The target is a DUF4174 domain-containing protein from Rhodobacterales.

Target sequence: MALGLAGSAAAADGRLFLPLAPERENLEAFRWSAQPVLVFAPDESDARYTVQIDALKSAERGLAERDIVVLTDTDPDAKGRLRAGLAVEGFDVLLVGKDGGVKLRQSTPLSVDELFSAIDAMPMRRREMAD

Starting binder sequence: SKWRKKALKKLKKLLKKAKKKDSKDGKRMKAFLKEAIELLEENPDLTRKEARIDLRIIKIQALVVIEEDDEEVEKIMEEFYELVKEMEEEEDDD

Predicted starting complex, target first:
């Protein structure tokens, strides 16, 4: 259904959604460059995971404008280092700011409005909000 | 358009630098740069604002995938980031 829209905003096809590598121990690569949203779930069919991913995909343009990347871990058996270090149980979603600090964390899906409001209130986002 | 020609020139220069790298990260950076070039060449109707968004997506994907083991690849990535940043700040010359 994306006929005739090649390379446009309609190419928001989940490109900002990438697996969280189990061996990744920290998010230092992202400091001052991106804002990771970590989404943990017990598997890909978890209802809260599906709701979370669908909501974020509907707003992918807004994610890109805010330098958000969504990093997913749906495999507890891989024993991912960040999963262990954050003591994740079941579904969990976190927003990590550009300063590396956890800004939001909850065990239920985070709405796009909550996500964008939290980011847009940060001092470092003021220049981008003046658009 | 002038913005497209300028961006393509810079992307192709970066691609030449990445082609000199035989490392795993060098090959990955090359792929991301090719994707950026194809985006601009294959989508003539893409506005500067739309291109900026798509190029930010490619930049962010590179941040996730590239492991930063290669200093020269890191320099290429920094130049790519600066190109995307410049597109946000340039006056419209369409």
């Amino acid at each position: 259904m994306a006929l005739g829209l090649a390379g446009s905003a309609a190419a928001a096809d989940g490109r900002l959604f990438l697996p969280l590598a189990p061996e990744r121990e920290n998010l230092e690569a992202f400091r001052w460059s991106a804002q990771p949203v970590l989404v943990f779930a017990p598997d890909e069919s978890d209802a809260r995971y599906t709701v979370q991913i669908d909501a974020l995909k509907s707003a992918e343009r807004g994610l890109a404008e805010r330098d958000i990347v969504v990093l997913t871990d749906t495999d507890p058996d891989a024993k991912g280092r960040l999963r262990a270090g954050l003591a994740v149980e079941g579904f969990d979603v976190l927003l990590v700011g550009k300063d590396g600090g956890v800004k939001l964390r909850q065990s239920t899906p985070l709405s796009v409005d909550e996500l964008f409001s939290a980011i847009d209130a940060m001092p470092m986002r003021r220049r981008e909000m003046a658009d | 358009s002038k913005w497209r020609k300028k961006a393509l020139k810079k992307l192709k220069k970066l691609l030449k630098k990445a082609k000199k790298k035989d490392s795993k990260d060098g090959k990955r950076m090359k792929a991301f740069l090719k994707e950026a070039i194809e985006l601009l060449e294959e989508n003539p109707d893409l506005t500067r604002k739309e291109a900026r968004i798509d190029l930010r997506i490619i930049k962010i994907q590179a941040l996730v995938v590239i492991e930063e083991d290669d200093e020269e690849v890191e320099k290429i990535m920094e130049e790519f980031y600066e190109l995307v940043k410049e597109m946000e700040e340039e006056e419209d010359d369409d």

All structures and binding outcomes here are computational predictions, and none has been measured.

Design 1 applies p.Glu50Lys/p.Ile53Tyr/p.Glu68Leu to the starting binder. In its third helix, Ile53 rests against target Arg61, which Glu50 grazes, while loop residue Glu68 brushes target Ala29. With these changes in place, predicted binding falls. No reliable pose emerges. Lysine may repel target Arg61, or tyrosine may crowd it. The starting binder remains the parent sequence.

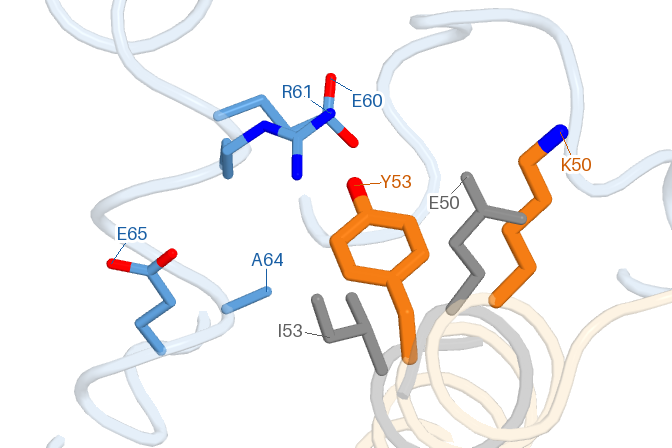
p.Ile53Tyr/p.Glu50Lys near target Arg61, Ala64 and Glu65, with old side chains gray, new ones orange and target residues blue. Here and below, any dashes link polar atoms that lie close in one sampled model; the discussion ignores those that don't recur across predictions.

Design 2 is p.Asp54Glu/p.Ile57Leu/p.Gln61Glu, all in helix 3. Asp54 skims target Ser8 and Arg15, Ile57 sits against target Arg15, Leu16 and Ala64, and Gln61 hydrogen-bonds to that arginine's backbone. The variant is predicted to perform far worse than the parent sequence. Its placement is uncertain. Leucine's different branching or the loss of glutamine's hydrogen-bond donor could be responsible.

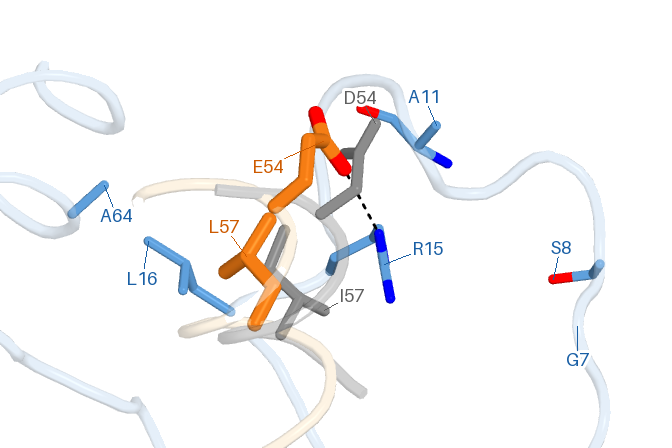
p.Ile57Leu/p.Asp54Glu near target Ser8, Arg15, Leu16 and Ala64.

Design 3 is p.Glu50Asp/p.Asp54Glu/p.Glu89Lys. Glu50 and Asp54 only graze target Arg61 and Arg15, respectively, and Glu89 in helix 4 has no lasting contact. The variant is a better predicted binder and becomes the parent sequence. In a shifted pose, Asp50 forms a salt bridge with target Arg61, and Glu54 takes over from binder Glu35 in pairing with target Arg15. Lys89 stays free. Adjusting each acid's length plausibly brings its charge into register with an arginine.

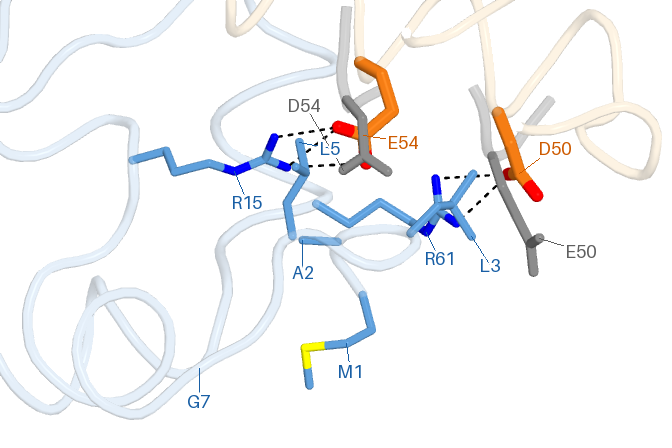
p.Asp54Glu/p.Glu50Asp near target Arg15 and Arg61.

Design 4 is p.Ile57Leu/p.Lys59Phe/p.Glu67Asn. Ile57 lies against target Arg15, Leu16 and Ala64. Lys59, also in helix 3, bonds to the backbone of target Ser33 and pairs with target Asp67, while the binder's loop residue Glu67 has no steady partner. These changes are predicted to hinder binding severely. The complex cannot be modelled with confidence. Phenylalanine can supply neither of lysine's polar interactions, and Leu57 may add to the cost.

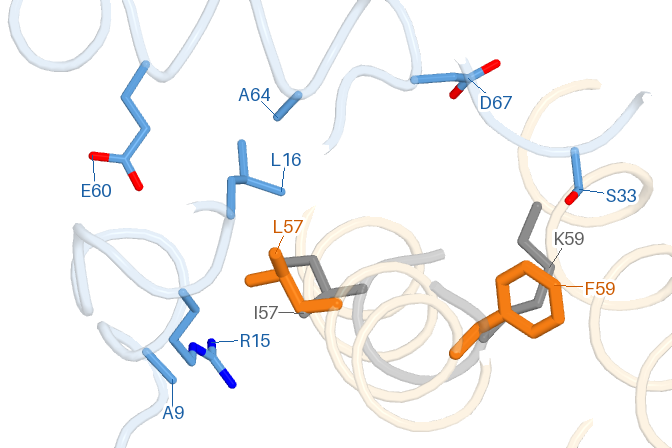
p.Ile57Leu/p.Lys59Phe near target Arg15, Leu16, Ser33 and Asp67.

Design 5, p.Asp50Gln/p.Glu54Ile, replaces the acids paired with target Arg61 and Arg15. Should the binder carry both changes, its affinity is expected to fall sharply. No dependable pose is found. Neither new side chain is charged, so the loss of the salt bridges is the likely cause.

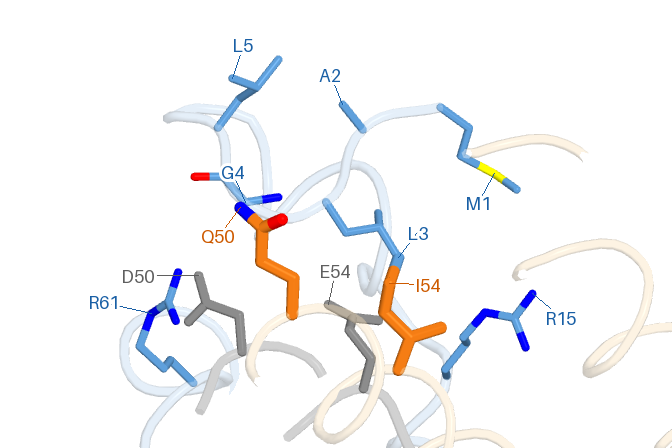
p.Glu54Ile/p.Asp50Gln near target Arg15 and Arg61.

Design 6 is p.Leu46Ser/p.Ile57Leu/p.Leu63Phe. Leu46 is in a loop without steady target contact. Along helix 3, Ile57 meets target Arg15, Leu16 and Ala64, and Leu63 meets target Phe30 and Ser33. With these changes, computed binding drops steeply, and the pose is unresolved. Phenylalanine may be too bulky at 63, although Leu57 is again a suspect.

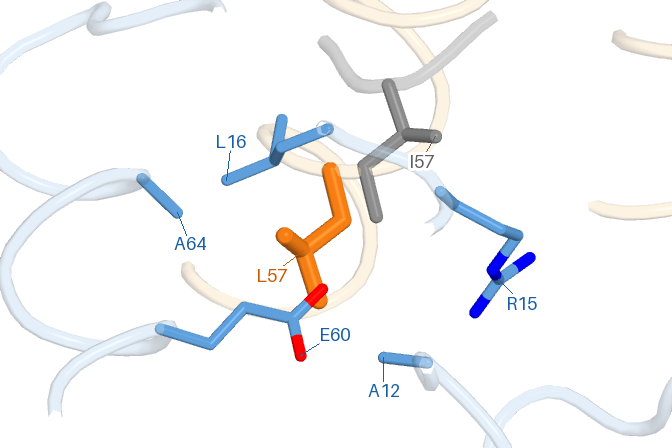
p.Ile57Leu near target Arg15, Leu16 and Ala64.

Design 7 is p.Asn43Ile/p.Arg56Phe/p.Ile60Leu. Loop residue Asn43 has no stable partner. In helix 3, Arg56 bonds to the backbone of target Ala64 and Glu65 and pairs with target Asp67, while Ile60 nestles against target Leu16, Asp67 and Val69. The variant performs far worse than the parent sequence in prediction and finds no convincing placement. Phenylalanine offers no hydrogen bonds at 56, and leucine may fit poorly at 60.

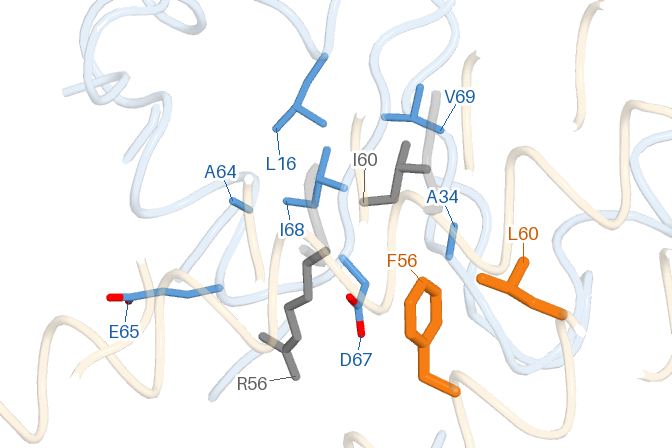
p.Arg56Phe/p.Ile60Leu, laid onto the parent sequence's pose, near target Leu16, Glu65, Asp67 and Val69.

Design 8 is p.Glu54Trp/p.Leu63Met/p.Glu68Asn. Glu54 pairs with target Arg15, Leu63 leans on target Phe30 and Ser33, and Glu68 brushes target Ala29. The variant is a far worse predicted binder. The pose shifts, with Trp54 lying against target Leu5, Ala10, Ala11 and Ala12. Met63 keeps leucine's partners and adds a backbone hydrogen bond to target Arg24, while Asn68 is free. Nonpolar contact with the target's N-terminal stretch seems a poor substitute for the salt bridge.

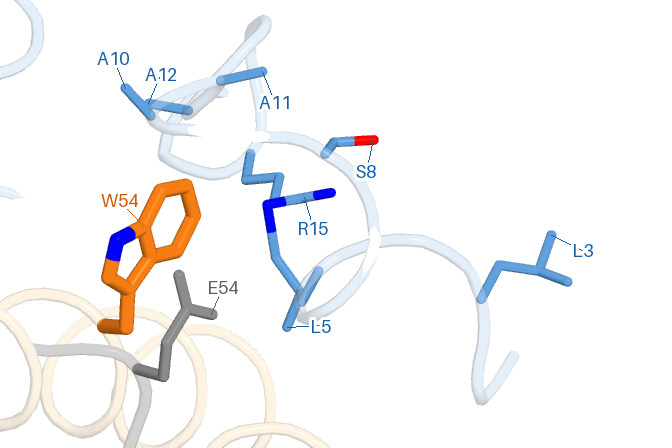
p.Glu54Trp near target Leu5, Ala10, Ala11, Ala12 and Arg15.

Design 9, p.Glu78Lys/p.Tyr81Asn, alters helix 4. Glu78 has no steady contact, and Tyr81 lightly touches target Trp32 and Ser33. The pair is predicted to help binding greatly, making this the parent sequence. Asn81 hydrogen-bonds to target Ser33 and the backbone of Trp32, while Lys78 stays unengaged. The pose shifts, and binder Arg56 and Gln61 lose their bonds to the backbone of target Glu65 and Arg15, respectively. A compact amide probably suits this loop better than a large ring, though the change is never tried alone.

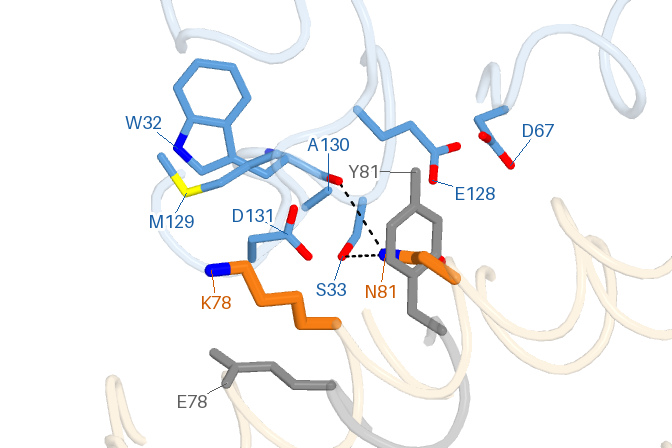
p.Tyr81Asn/p.Glu78Lys near target Trp32 and Ser33.

Design 10 is p.Asp45Thr/p.Ile60Val/p.Leu63Ala. Loop residue Asp45 is unpartnered, Ile60 contacts target Leu16, Asp67 and Val69, and Leu63 contacts target Phe30 and Ser33. Should the binder carry these changes, its predicted affinity will fall. Thr45 remains free and Val60 keeps the same partners, but Ala63 retains only target Phe30. As the pose shifts, binder Glu74 meets target Trp32 and Asn81 loses its bond to target Ser33. The smaller side chains probably underfill the interface.

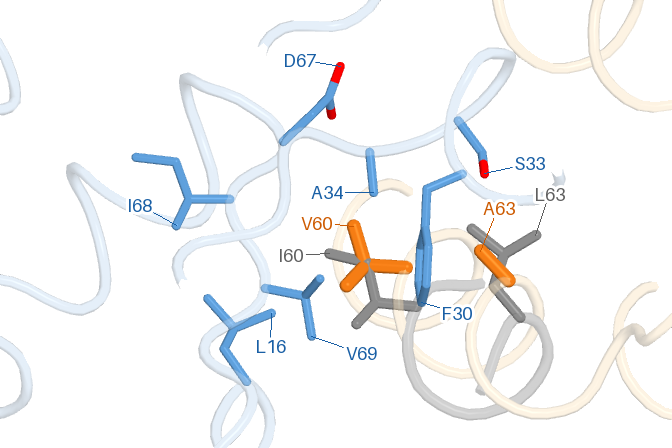
p.Ile60Val/p.Leu63Ala near target Leu16, Phe30, Ser33 and Val69.

Design 11 is p.Glu42Ala/p.Arg56Gln/p.Lys59Arg. Glu42 in helix 2 has no lasting contact. Arg56 and Lys59 both pair with target Asp67. Arg56 also touches target Glu65 and sits near the like-charged target Lys98, while Lys59 lies against target Ser33 and bonds to its backbone. With these changes, modelled binding falls. Ala42 is free, Gln56 only hydrogen-bonds to target Asp67, and Arg59 keeps the polar links without the close fit against target Ser33. Lost packing may outweigh new contacts by binder Gln61 and Val64.

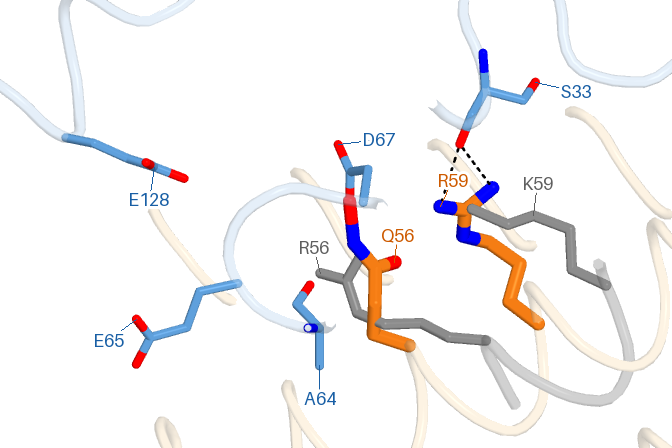
p.Arg56Gln/p.Lys59Arg near target Ser33, Glu65 and Asp67.

Design 12 is p.Arg56His/p.Ala62Leu/p.Val65Lys, all in helix 3. Arg56 touches target Glu65 and pairs with target Asp67 near Lys98, whereas Ala62 and Val65 have no steady partners. The variant is predicted to outperform the parent sequence and replaces it. His56 fits against target Ala64 and Asp67 and bonds to the backbone of Ile68, while Leu62 and Lys65 stay free. In the shifted pose, binder Arg52 bonds to the backbone of target Ala64 and takes over Asp67 from binder Lys59. Ile60 trades target Asp67 for Leu18, and Ile57 leaves target Leu16. Histidine may succeed by combining a compact ring with hydrogen bonding.

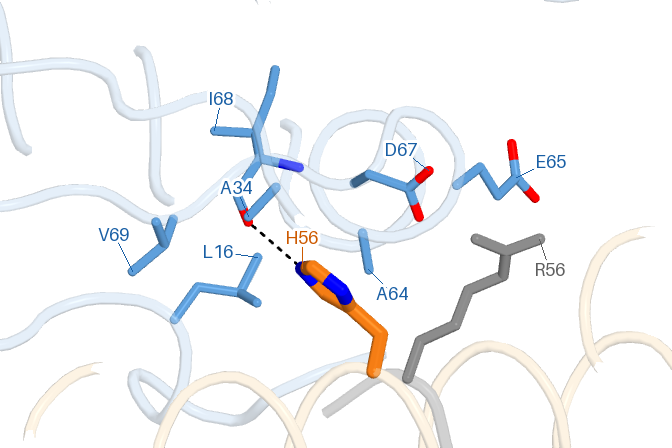
p.Arg56His near target Ala64, Glu65, Asp67 and Ile68.

Design 13 is p.Leu39Phe/p.Leu46Trp/p.Asp50Leu. Leu39 in helix 2 and Leu46 in the following loop lack steady contacts, while Asp50 pairs with target Arg61. The variant is a worse predicted binder than the parent sequence. Phe39 stays free, Trp46 settles against target Ala9 and Ala10, and Leu50 also meets that Ala10. Once more, nonpolar contact near the target's N-terminus apparently fails to repay a lost salt bridge.

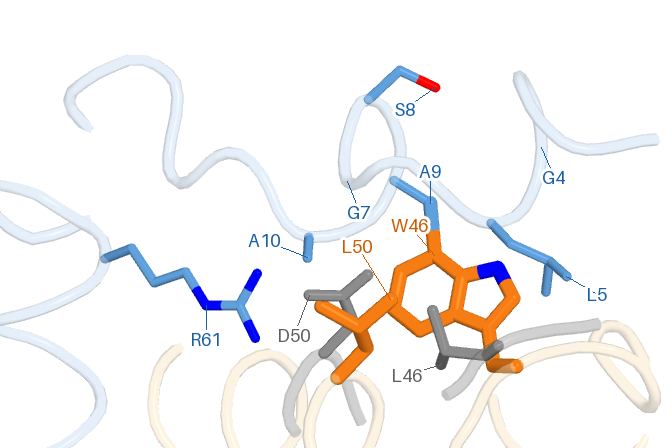
p.Asp50Leu/p.Leu46Trp near target Ala9, Ala10 and Arg61.

Design 14 is p.Asn43Leu/p.Lys49Tyr. Asn43 is unpartnered, and Lys49 in helix 3 grazes target Arg61. These changes hinder computed binding. Leu43 brushes target Leu3 and Ala6. Tyr49 lies against target Arg61 and Glu65 and hydrogen-bonds to the latter, whose backbone also gains a bond from binder Arg52. These added contacts do not explain the decline.

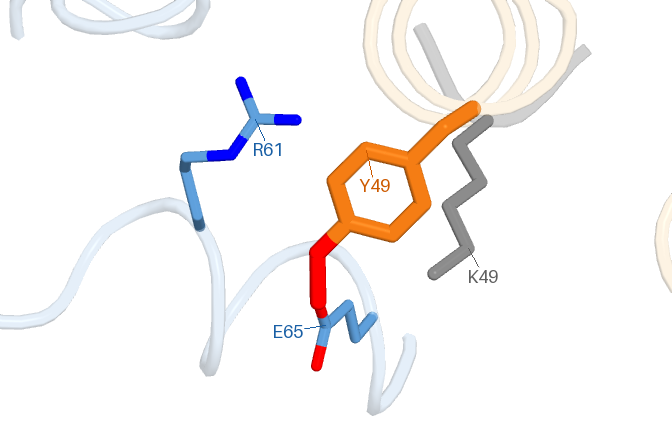
p.Lys49Tyr near target Arg61 and Glu65.

Design 15 is p.Ile57Val/p.Lys78Asp/p.Lys85Met. Ile57 rests against target Ala12 and Arg15, and neither helix 4 lysine has a steady contact. Should the binder carry these changes, its affinity is expected to hold about steady, so the parent sequence stays. Val57 keeps only target Arg15, Asp78 pairs with target Arg126, Met85 meets target Arg125, and binder Arg52 engages target Glu65. Valine may be tolerated because it branches like isoleucine, or the gains may offset a loss.

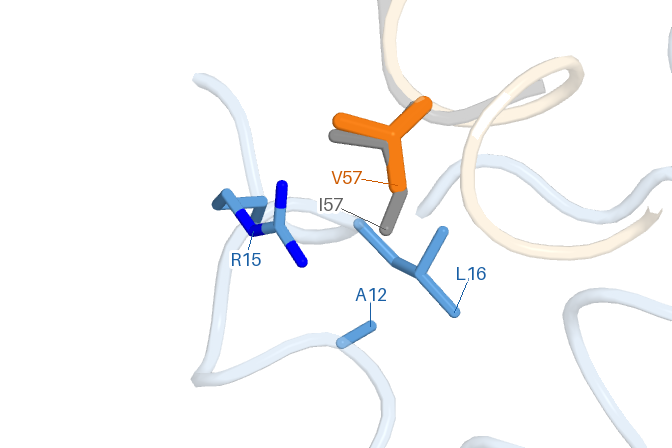
p.Ile57Val near target Ala12, Arg15 and Leu16.

Design 16 is p.His56Arg/p.Ile57Leu/p.Asn81Leu. His56 contacts target Ala64, Asp67 and the Ile68 backbone, Ile57 touches target Ala12 and Arg15, and Asn81 bonds to target Trp32 and Ser33. With these changes, predicted binding falls sharply. Arg56 and Lys59 pair with target Asp67, while binder Arg52 loses its links. Leu57 adds target Leu16, and Leu81 touches target Ser33 without hydrogen bonding. Losing the His56 and Asn81 bonds probably hurts, and Leu57's contacts reveal no obvious fault.

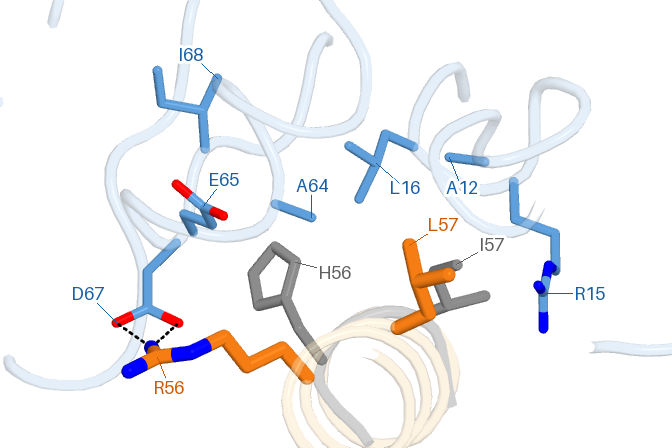
p.His56Arg/p.Ile57Leu near target Arg15, Leu16, Asp67 and Ile68.

Design 17 is p.Lys49Val/p.Arg52Lys/p.Ile57Thr, all in helix 3. Lys49 skims target Arg61, Arg52 holds target Asp67 and the Ala64 backbone, and Ile57 meets target Ala12 and Arg15. The variant is predicted to perform worse than the parent sequence. Val49 brushes target Arg61 and Glu65, Lys52 bonds only to the target's Glu65 backbone, and Thr57 keeps only target Arg15, whose backbone regains binder Gln61. Lysine seems unable to bridge both of arginine's partners, and threonine offers less nonpolar surface.

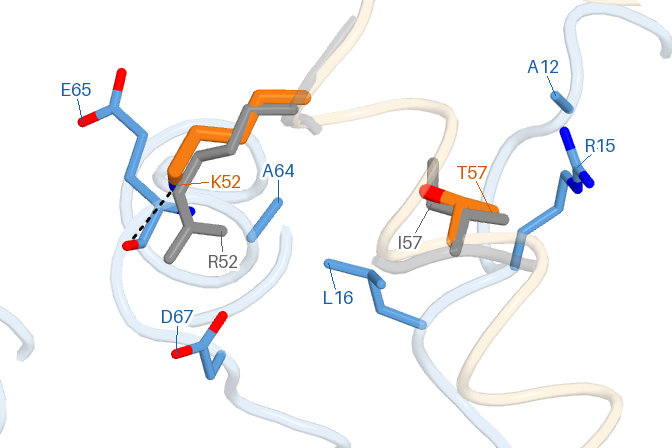
p.Ile57Thr/p.Arg52Lys near target Arg15, Ala64, Glu65 and Asp67.

The best overall is design 12, which also carries the changes of designs 3 and 9. It is predicted to bind far better than the starting binder, with a confidently modelled interface.

Final binder sequence: SKWRKKALKKLKKLLKKAKKKDSKDGKRMKAFLKEAIELLEENPDLTRKDARIELHIIKIQLLVKIEEDDEEVEKIMKEFNELVKEMEKEEDDD

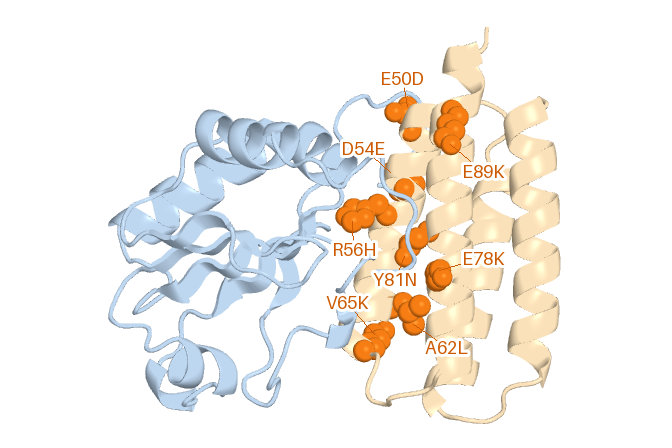
The final complex, with the target pale blue, the binder pale orange and side chains that differ from the start as orange spheres.

For this target, the predictions favor a binder whose third helix combines nonpolar packing with well-placed polar groups. Aliphatic side chains form the core: Ile53 against target Arg61, Ala64 and Glu65, Ile57 against target Ala12 and Arg15, Ile60 against target Leu16, Leu18 and Val69, and Leu63 and Val64 around target Phe30. Acids at 50 and 54 pair with target Arg61 and Arg15, and Arg52 pairs with target Asp67. His56 reaches the target's Ile68 backbone, while Lys59 and a small amide at 81 in helix 4 hold the target loop around Trp32 and Ser33.

Because changes always come in groups, the cautions are inferences. The predictions disfavor removing either acid, shrinking 60 and 63 together, and putting nonpolar residues at 56, 59 or 81. Leucine at 57 appears only in designs predicted to be far worse, whereas valine appears tolerable. Added bulk against the target's N-terminal stretch brings no predicted gain.